User: Which surface of this Bradyrhizobium GFA family protein does my 89-residue minibinder cover?
Target: MNDGGKSEELHEGGCLCGAVRFRTVGAPIKVTVCHCPLCQRTSGSAFTVELIFLRKAVGFEGAPSSTYTYRSPDHGRLLHYNFCPTCGTRLGVTLERFPTLQIIYAGVYDDPSWVKPDSHIFTRSAAAWTLLPEDVDCFSANMMDEQGNPQKPLARKVW
Starting binder: MKLNEEELKEKMEEMRRKFDDLYMEVRMFGPYFKNPKEKIIEMIELLLEDFSEEDKEVFKIVVEEVDKEDGGNDPLKKELIKLIKEVLN

Predicted complex (target, then binder):
């Protein structure tokens, strides 16, 4: 832990059965709601709520998680889904494309009430019954294009 | 461990991909860091944790090649290269 003169918040979580535990230090870089078809399929839900951390900010404890590796057809790069091998709870994902990051899913924190999404992505795939917020940026696809250039969020409607 | 010509080419392509991925991470997430320089150094250190000494040697070569390619037109890439060299030395 870096003792740089600021207190850092600590949040804990784990899988349903308690075998795999984790903790996170400090605020996430981003909290993104992803509506893409892959996130829908892998969660069995309309979207995932993803807290993005540098891997050093995430400490896993207890039994080791298992990994399911999937190759994205969009760009051929690997995603490594972390899950509890005992109870199946999905904890997060790491990405070959972003090698220093760890994503943690909001729902596996012991108390997720502090989690505040700051963006929605791949809203073009959002379920028709999902209400998108008006107070954060929503993107039809990703926040950045393939070259890392910012994409424009959807216009905020005042209808 | 010594690399023949084909193995060196493959390793250089691998290391170039790792540089490009790191650059993209910094470009996409850097604006959200409170202390960007410190966090970028942390990202470099995380990347290097899994590198063998051979990986580091080849990575240094790749970083020098990228540095020459840039021509100075990408300030973010230039700063990243500077920081990588500092961490590797």
């Amino acid at each position: 832990m870096n003792d740089g003169g600021k207190s850092e918040e600590l949040h804990e979580g784990g899988c349903l059965c308690g075998a795999v535990r984790f903790r996170t230090v400090g605020a996430p870089i981003k909290v993104t709601v992803c509506h893409c078809p892959l996130c829908q399929r892998t969660s069995g839900s309309a979207f995932t709520v993803e807290l993005i951390f540098l891997r050093k900010a995430v400490g896993f404890e207890g039994a080791p998680s298992s990994t399911y590796t999937y190759r994205s057809p969009d760009h051929g790069r690997l995603l490594h889904y972390n899950f509890c091998p005992t109870c199946g709870t999905r904890l997060g994902v790491t990405l070959e494309r972003f090698p220093t990051l760890q994503i943690i899913y909001a729902g596996v924190y012991d108390d997720p009430s502090w989690v505040k999404p700051d963006s929605h992505i791949f809203t073009r795939s959002a379920a028709a019954w999902t209400l998108l917020p008006e107070d954060v940026d929503c993107f039809s696809a990703n926040m950045m294009d393939e070259q890392g250039n910012p994409q424009k969020p959807l216009a905020r409607k005042v209808w | 461990m010594k690399l023949n010509e084909e193995e060196l080419k493959e390793k250089m392509e691998e290391m170039r991909r790792k540089f490009d991925d790191l650059y993209m991470e910094v470009r996409m997430f850097g604006p959200y860091f409170k202390n960007p320089k410190e966090k970028i150094i942390e990202m470099i250190e995380l990347l290097l944790e899994d590198f063998s000494e051979e990986d580091k040697e080849v990575f240094k070569i790749v970083v020098e090649e990228v540095d020459k390619e840039d021509g100075g037109n990408d300030p973010l890439k230039k700063e990243l290269i500077k920081l990588i060299k500092e961490v590797l030395n």

Advisor: Its first two helices cover the target's Arg97–Thr100 loop, a neighbouring hydrophobic patch including Ile29, Ile52 and Leu54, and the loop around Met144. All structures and outcomes here are computed, not measured. Each mutant is compared with the incumbent, the best design so far.

User: Should I expect M43Y to boost binding?

Advisor: No, a steep decline is predicted. Met43, in helix 2, lies against the target's Leu54 and Thr100. With tyrosine, no reliable bound arrangement emerges, suggesting that a rigid ring cannot fit where flexible methionine does.

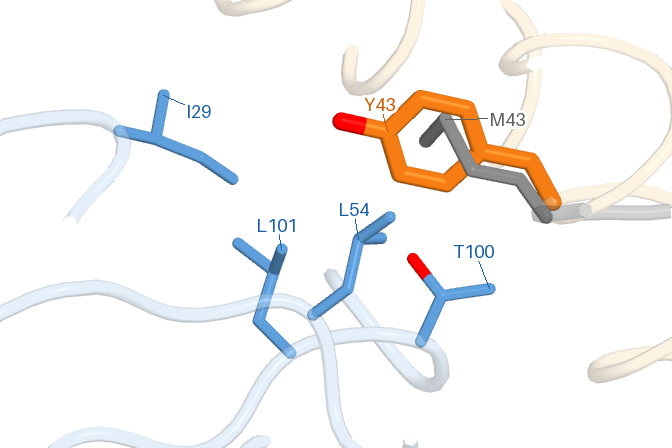
M43Y, with the old side chain gray, the new one orange, and target residues including Leu54 and Thr100 blue. In every panel, a dashed line is a polar contact in that particular model; the text follows the consensus of the predictions, so the two can differ.

User: Does D21N retain, exceed or fall short of the incumbent's binding?

Advisor: It is predicted to retain it. Asp21, in helix 1, forms a salt bridge with the target's Arg77. Neutral asparagine instead hydrogen-bonds to the target's Arg97 and Glu96 backbone, apparently an even trade.

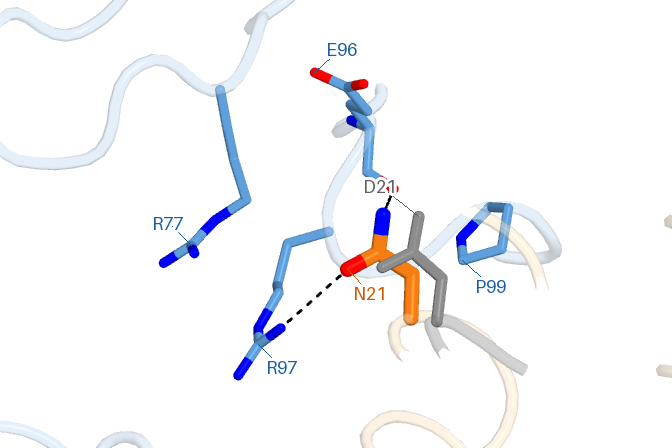
D21N beside target Arg77, Glu96 and Arg97.

User: Is binding preserved in D21S/F33Y?

Advisor: No, predicted binding is reduced. Ser21 touches the target's Pro99 but has neither aspartate's salt bridge nor asparagine's hydrogen bonds. Tyr33, in the loop after helix 1, keeps contact with target Ile29 and adds Leu54. Either mutation could be responsible.

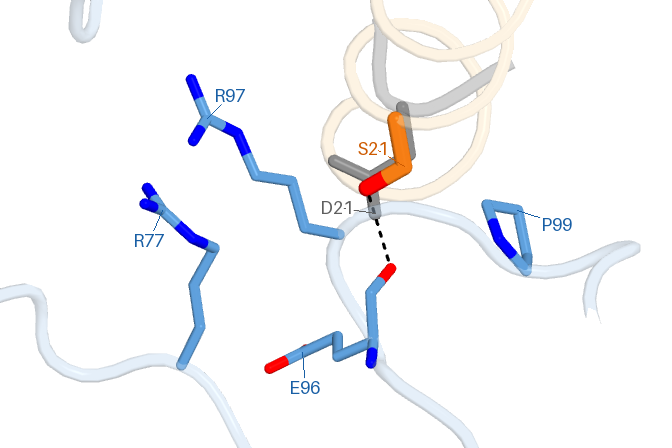
D21S near target Arg77, Arg97 and Pro99.

User: Tell me whether L46W gains or loses affinity.

Advisor: Neither; computed affinity is about unchanged. Leu46, in helix 2, rests on the target's Lys56 and Thr100. Tryptophan also reaches Arg55 and Pro99, but the binder's Leu47 loses Pro99, which may cancel any benefit.

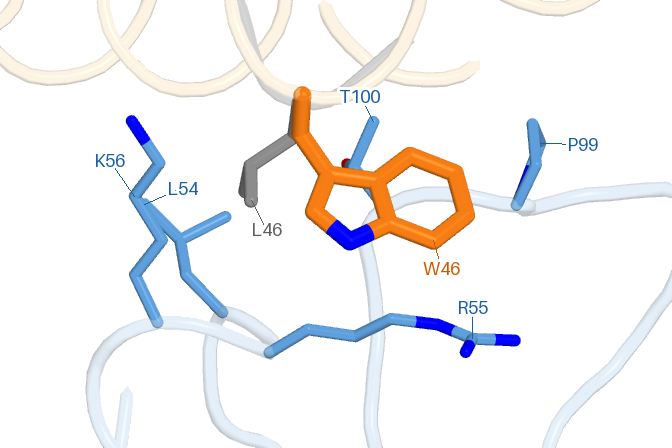
L46W among target Arg55, Lys56, Pro99 and Thr100.

User: Explain whether E25D gains or loses affinity against the incumbent.

Advisor: It loses a great deal of predicted affinity. Glu25, in helix 1, lies along the target's Phe98–Thr100 and hydrogen-bonds to both the side chain and backbone of Thr100. Aspartate keeps the charge but touches only Phe98, so being one carbon shorter probably leaves those bonds out of reach.

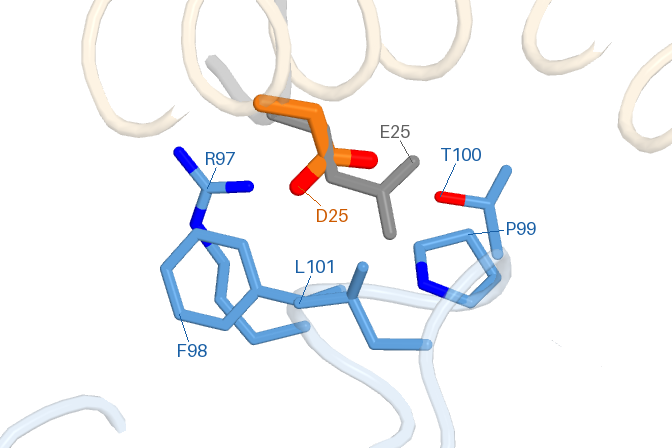
E25D beside target Phe98, Pro99 and Thr100.

User: Gain, loss or no change from D55E?

Advisor: No change is predicted. This helix 3 position makes no lasting target contact with either acidic side chain.

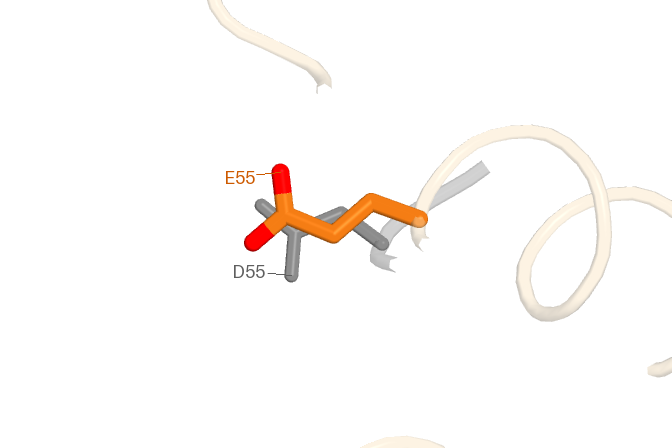
D55E, with no target residue close enough to draw.

User: Should I expect a boost from E6K?

Advisor: No, expect no change. The charge reverses, but neither residue, early in helix 1, engages the target.

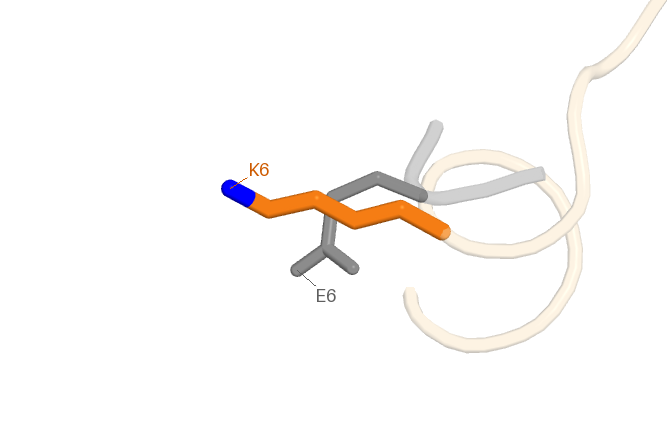
E6K, with no target residue near enough to show.

User: Does F29I/L47A match, exceed or fall short of the incumbent?

Advisor: It roughly matches it in the predictions. Phe29, in helix 1, contacts the target's Ile29, Ile52, Phe98 and Leu101; isoleucine keeps only Ile29 and Leu101. Ala47, in helix 2, gives up leucine's contact with target Pro99. A new salt bridge from binder Glu49 to target Arg55 may compensate.

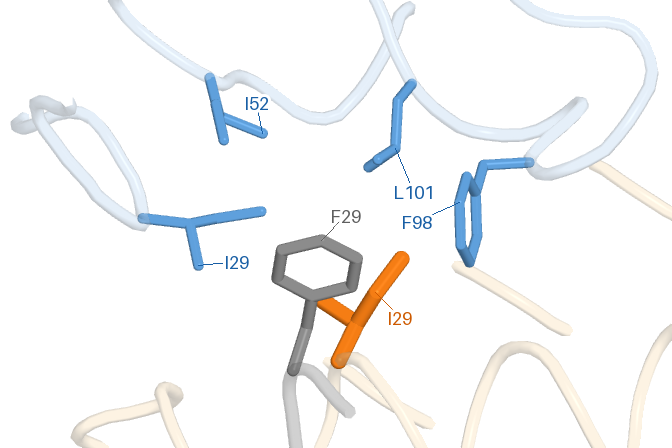
F29I facing target Ile29, Ile52, Phe98 and Leu101.

User: Is binding preserved with M28F?

Advisor: Yes, predicted binding is essentially preserved. Met28, in helix 1, sits against the target's Phe98 and Met144. Phenylalanine keeps both and adds Asn142, while a few contacts elsewhere fade. Either hydrophobic side chain seems to serve.

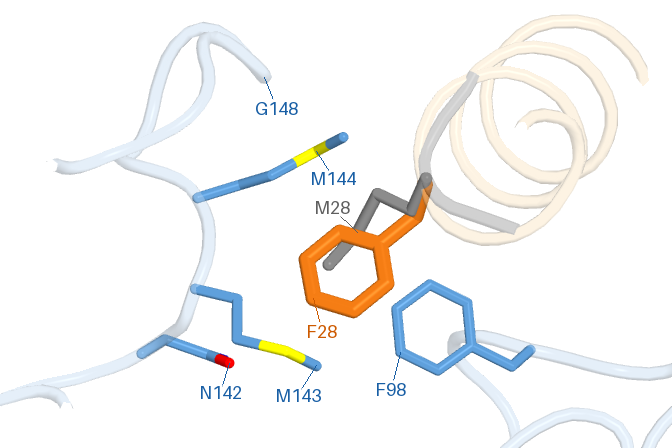
M28F near target Phe98, Asn142 and Met144.

User: Tell me whether E25N gains or loses affinity.

Advisor: It loses affinity heavily in the model. Asparagine still touches the target's Phe98 and hydrogen-bonds to the Thr100 side chain, but misses the backbone bond and Pro99. Like aspartate, it is probably too short.

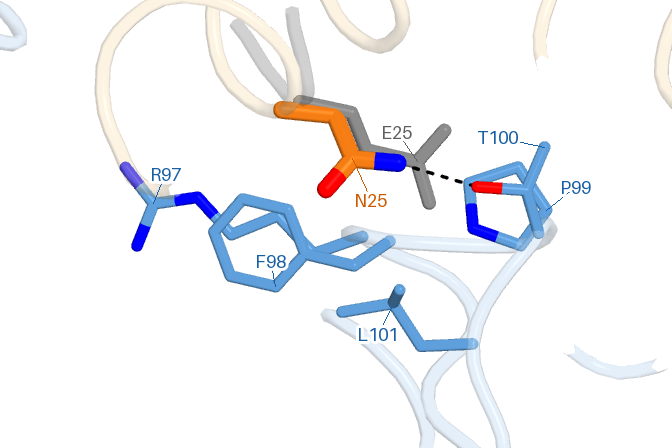
E25N beside target Phe98, Pro99 and Thr100.

User: Explain how L22F compares with the incumbent in affinity.

Advisor: It gains predicted affinity and becomes the incumbent. Leu22, in helix 1, only grazes the target's Thr100, whereas phenylalanine settles against it. The larger ring plausibly fills spare room near the hydrogen bonds made by binder Glu25.

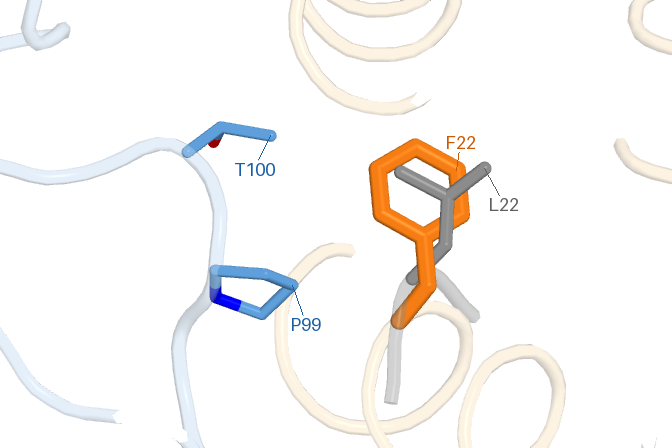
L22F next to target Pro99 and Thr100.

User: Gain, loss or no change from Y32P/E49A?

Advisor: A predicted loss. Proline removes Tyr32's contact with the target's Lys30 and may distort the end of helix 1; binder Phe22 also slips off target Thr100. Ala49, in helix 2, loses glutamate's faint contact with target Arg55. The two effects cannot be separated.

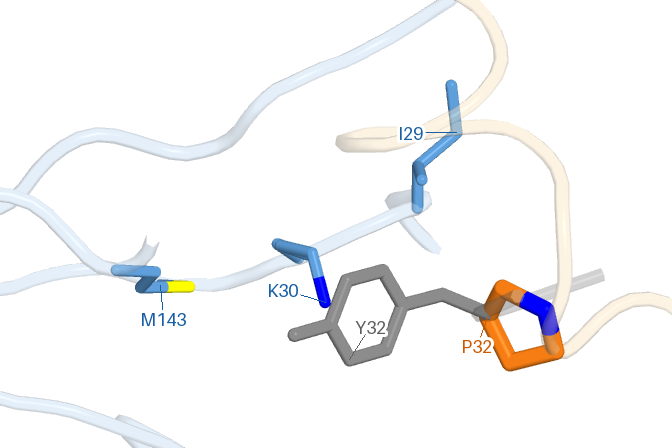
Y32P near target Ile29, Lys30 and Met143.

User: Should I expect E25R to boost binding?

Advisor: No, expect a sharp decline. Glutamate's bonds to target Thr100 give way to no dependable binding arrangement at all. Arginine is bulkier and donates hydrogen bonds rather than accepting them, which probably mismatches this loop.

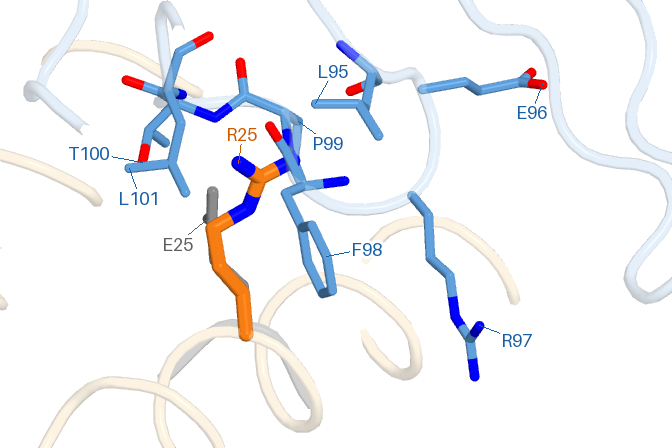
E25R laid onto the earlier design's pose, beside target Arg97–Leu101.

User: Does R27H/E42W retain, exceed or fall short of the incumbent's binding?

Advisor: It is predicted to fall far short. Yet His27, in helix 1, keeps arginine's contacts with the target's Met144 and Gly148, including the hydrogen bond to the Gly148 backbone. Trp42, in helix 2, touches target Leu54 as glutamate does. The contacts explain neither the drop nor which mutation causes it.

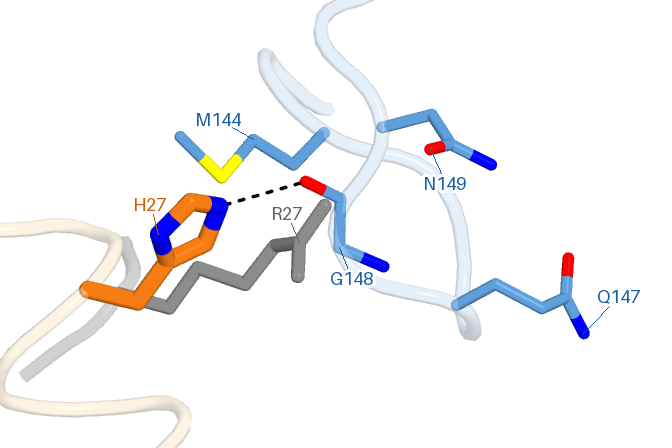
R27H beside target Met144 and Gly148.

User: Is binding preserved if D21N is added to the Phe22 incumbent?

Advisor: Preserved and improved, the predictions say, so this becomes the incumbent. Asn21 again swaps the salt bridge to target Arg77 for hydrogen bonds to Arg97 and the Glu96 backbone, and binder Met24 gains contact with Arg97. The same mutation is neutral with Leu22, so neighbouring Phe22 may help, though the contacts do not show how.

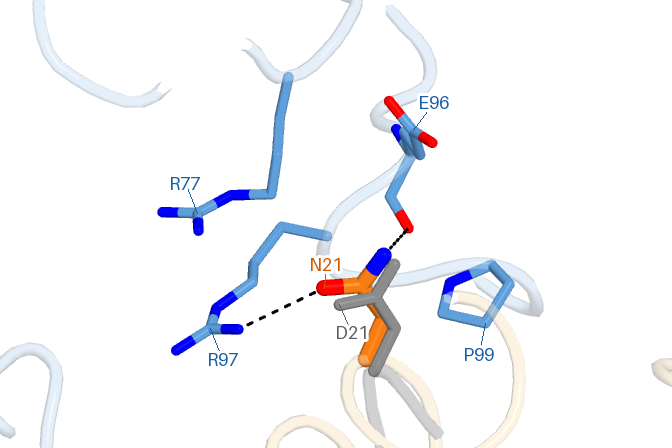
D21N among target Arg77, Glu96, Arg97 and Pro99.

User: Tell me whether E25M gains or loses affinity.

Advisor: It loses much of its computed affinity. Methionine reaches the target's Phe98, Thr100 and Leu101 but makes none of glutamate's hydrogen bonds, and binder Asn21 and Phe22 lose contacts too. Length without a polar tip appears insufficient.

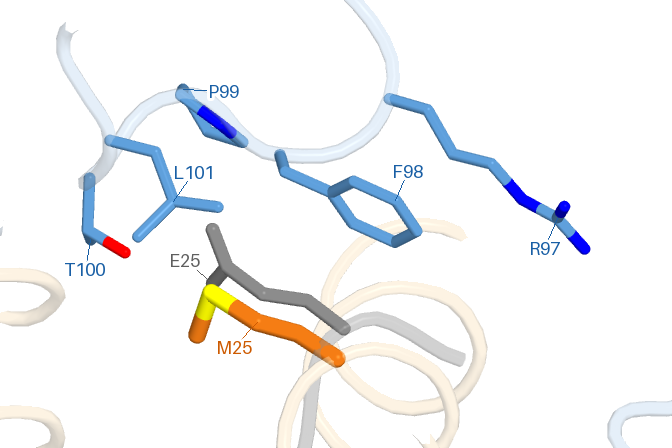
E25M against target Phe98, Thr100 and Leu101.

User: Explain whether F33L/K39T gains or loses affinity against the incumbent.

Advisor: It gains predicted affinity and takes over as incumbent. Loop residue Leu33 touches target Ile29 just as phenylalanine does, and Thr39, in helix 2, only brushes target Leu54, like lysine. Binder Met43 regains target Thr100, so smaller side chains may let helix 2 settle, but other contacts are lost and neither mutation can be credited alone.

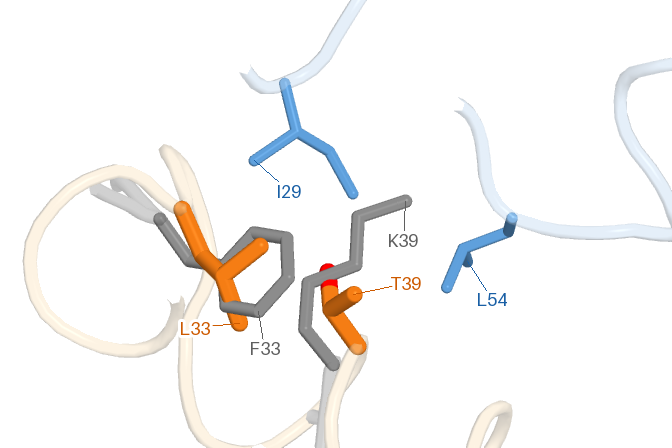
F33L/K39T near target Ile29 and Leu54.

User: Which design is best overall, and what does this target want?

Advisor: The best carries D21N/L22F/F33L/K39T and is predicted to bind far better than the starting design, with a confidently modelled interface.
Final binder: MKLNEEELKEKMEEMRRKFDNFYMEVRMFGPYLKNPKETIIEMIELLLEDFSEEDKEVFKIVVEEVDKEDGGNDPLKKELIKLIKEVLN

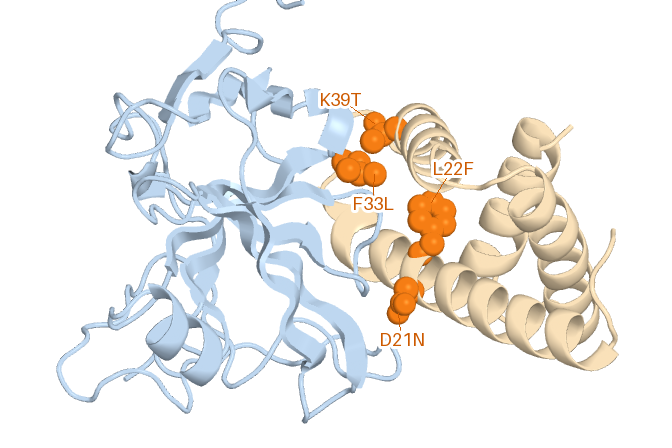
The final complex, with the target pale blue, the binder pale orange and the changed side chains as orange spheres.

The predictions favor a close fit to the target's Glu96–Leu101 stretch. Binder position 25 needs glutamate, apparently for both its reach and its hydrogen bonds to target Thr100. Beside it, phenylalanine is favored at 22 and, with that ring present, asparagine at 21.

Hydrophobic binder residues surround these bonds: Met28 and Phe29 on target Phe98, Met43 on Leu54 and Thr100, and Leu46 on Lys56 and Thr100. Positions 28 and 46 tolerate aromatic rings, and Leu33 with Thr39 is favored as a pair. At the edges, binder Arg27 bonds to the target's Gly148 backbone, while binder Glu42 and Glu49 pair with target Lys56 and Arg55.

The predictions argue against shorter, nonpolar or positive side chains at 25, tyrosine at 43, and the combinations D21S/F33Y, Y32P/E49A and R27H/E42W.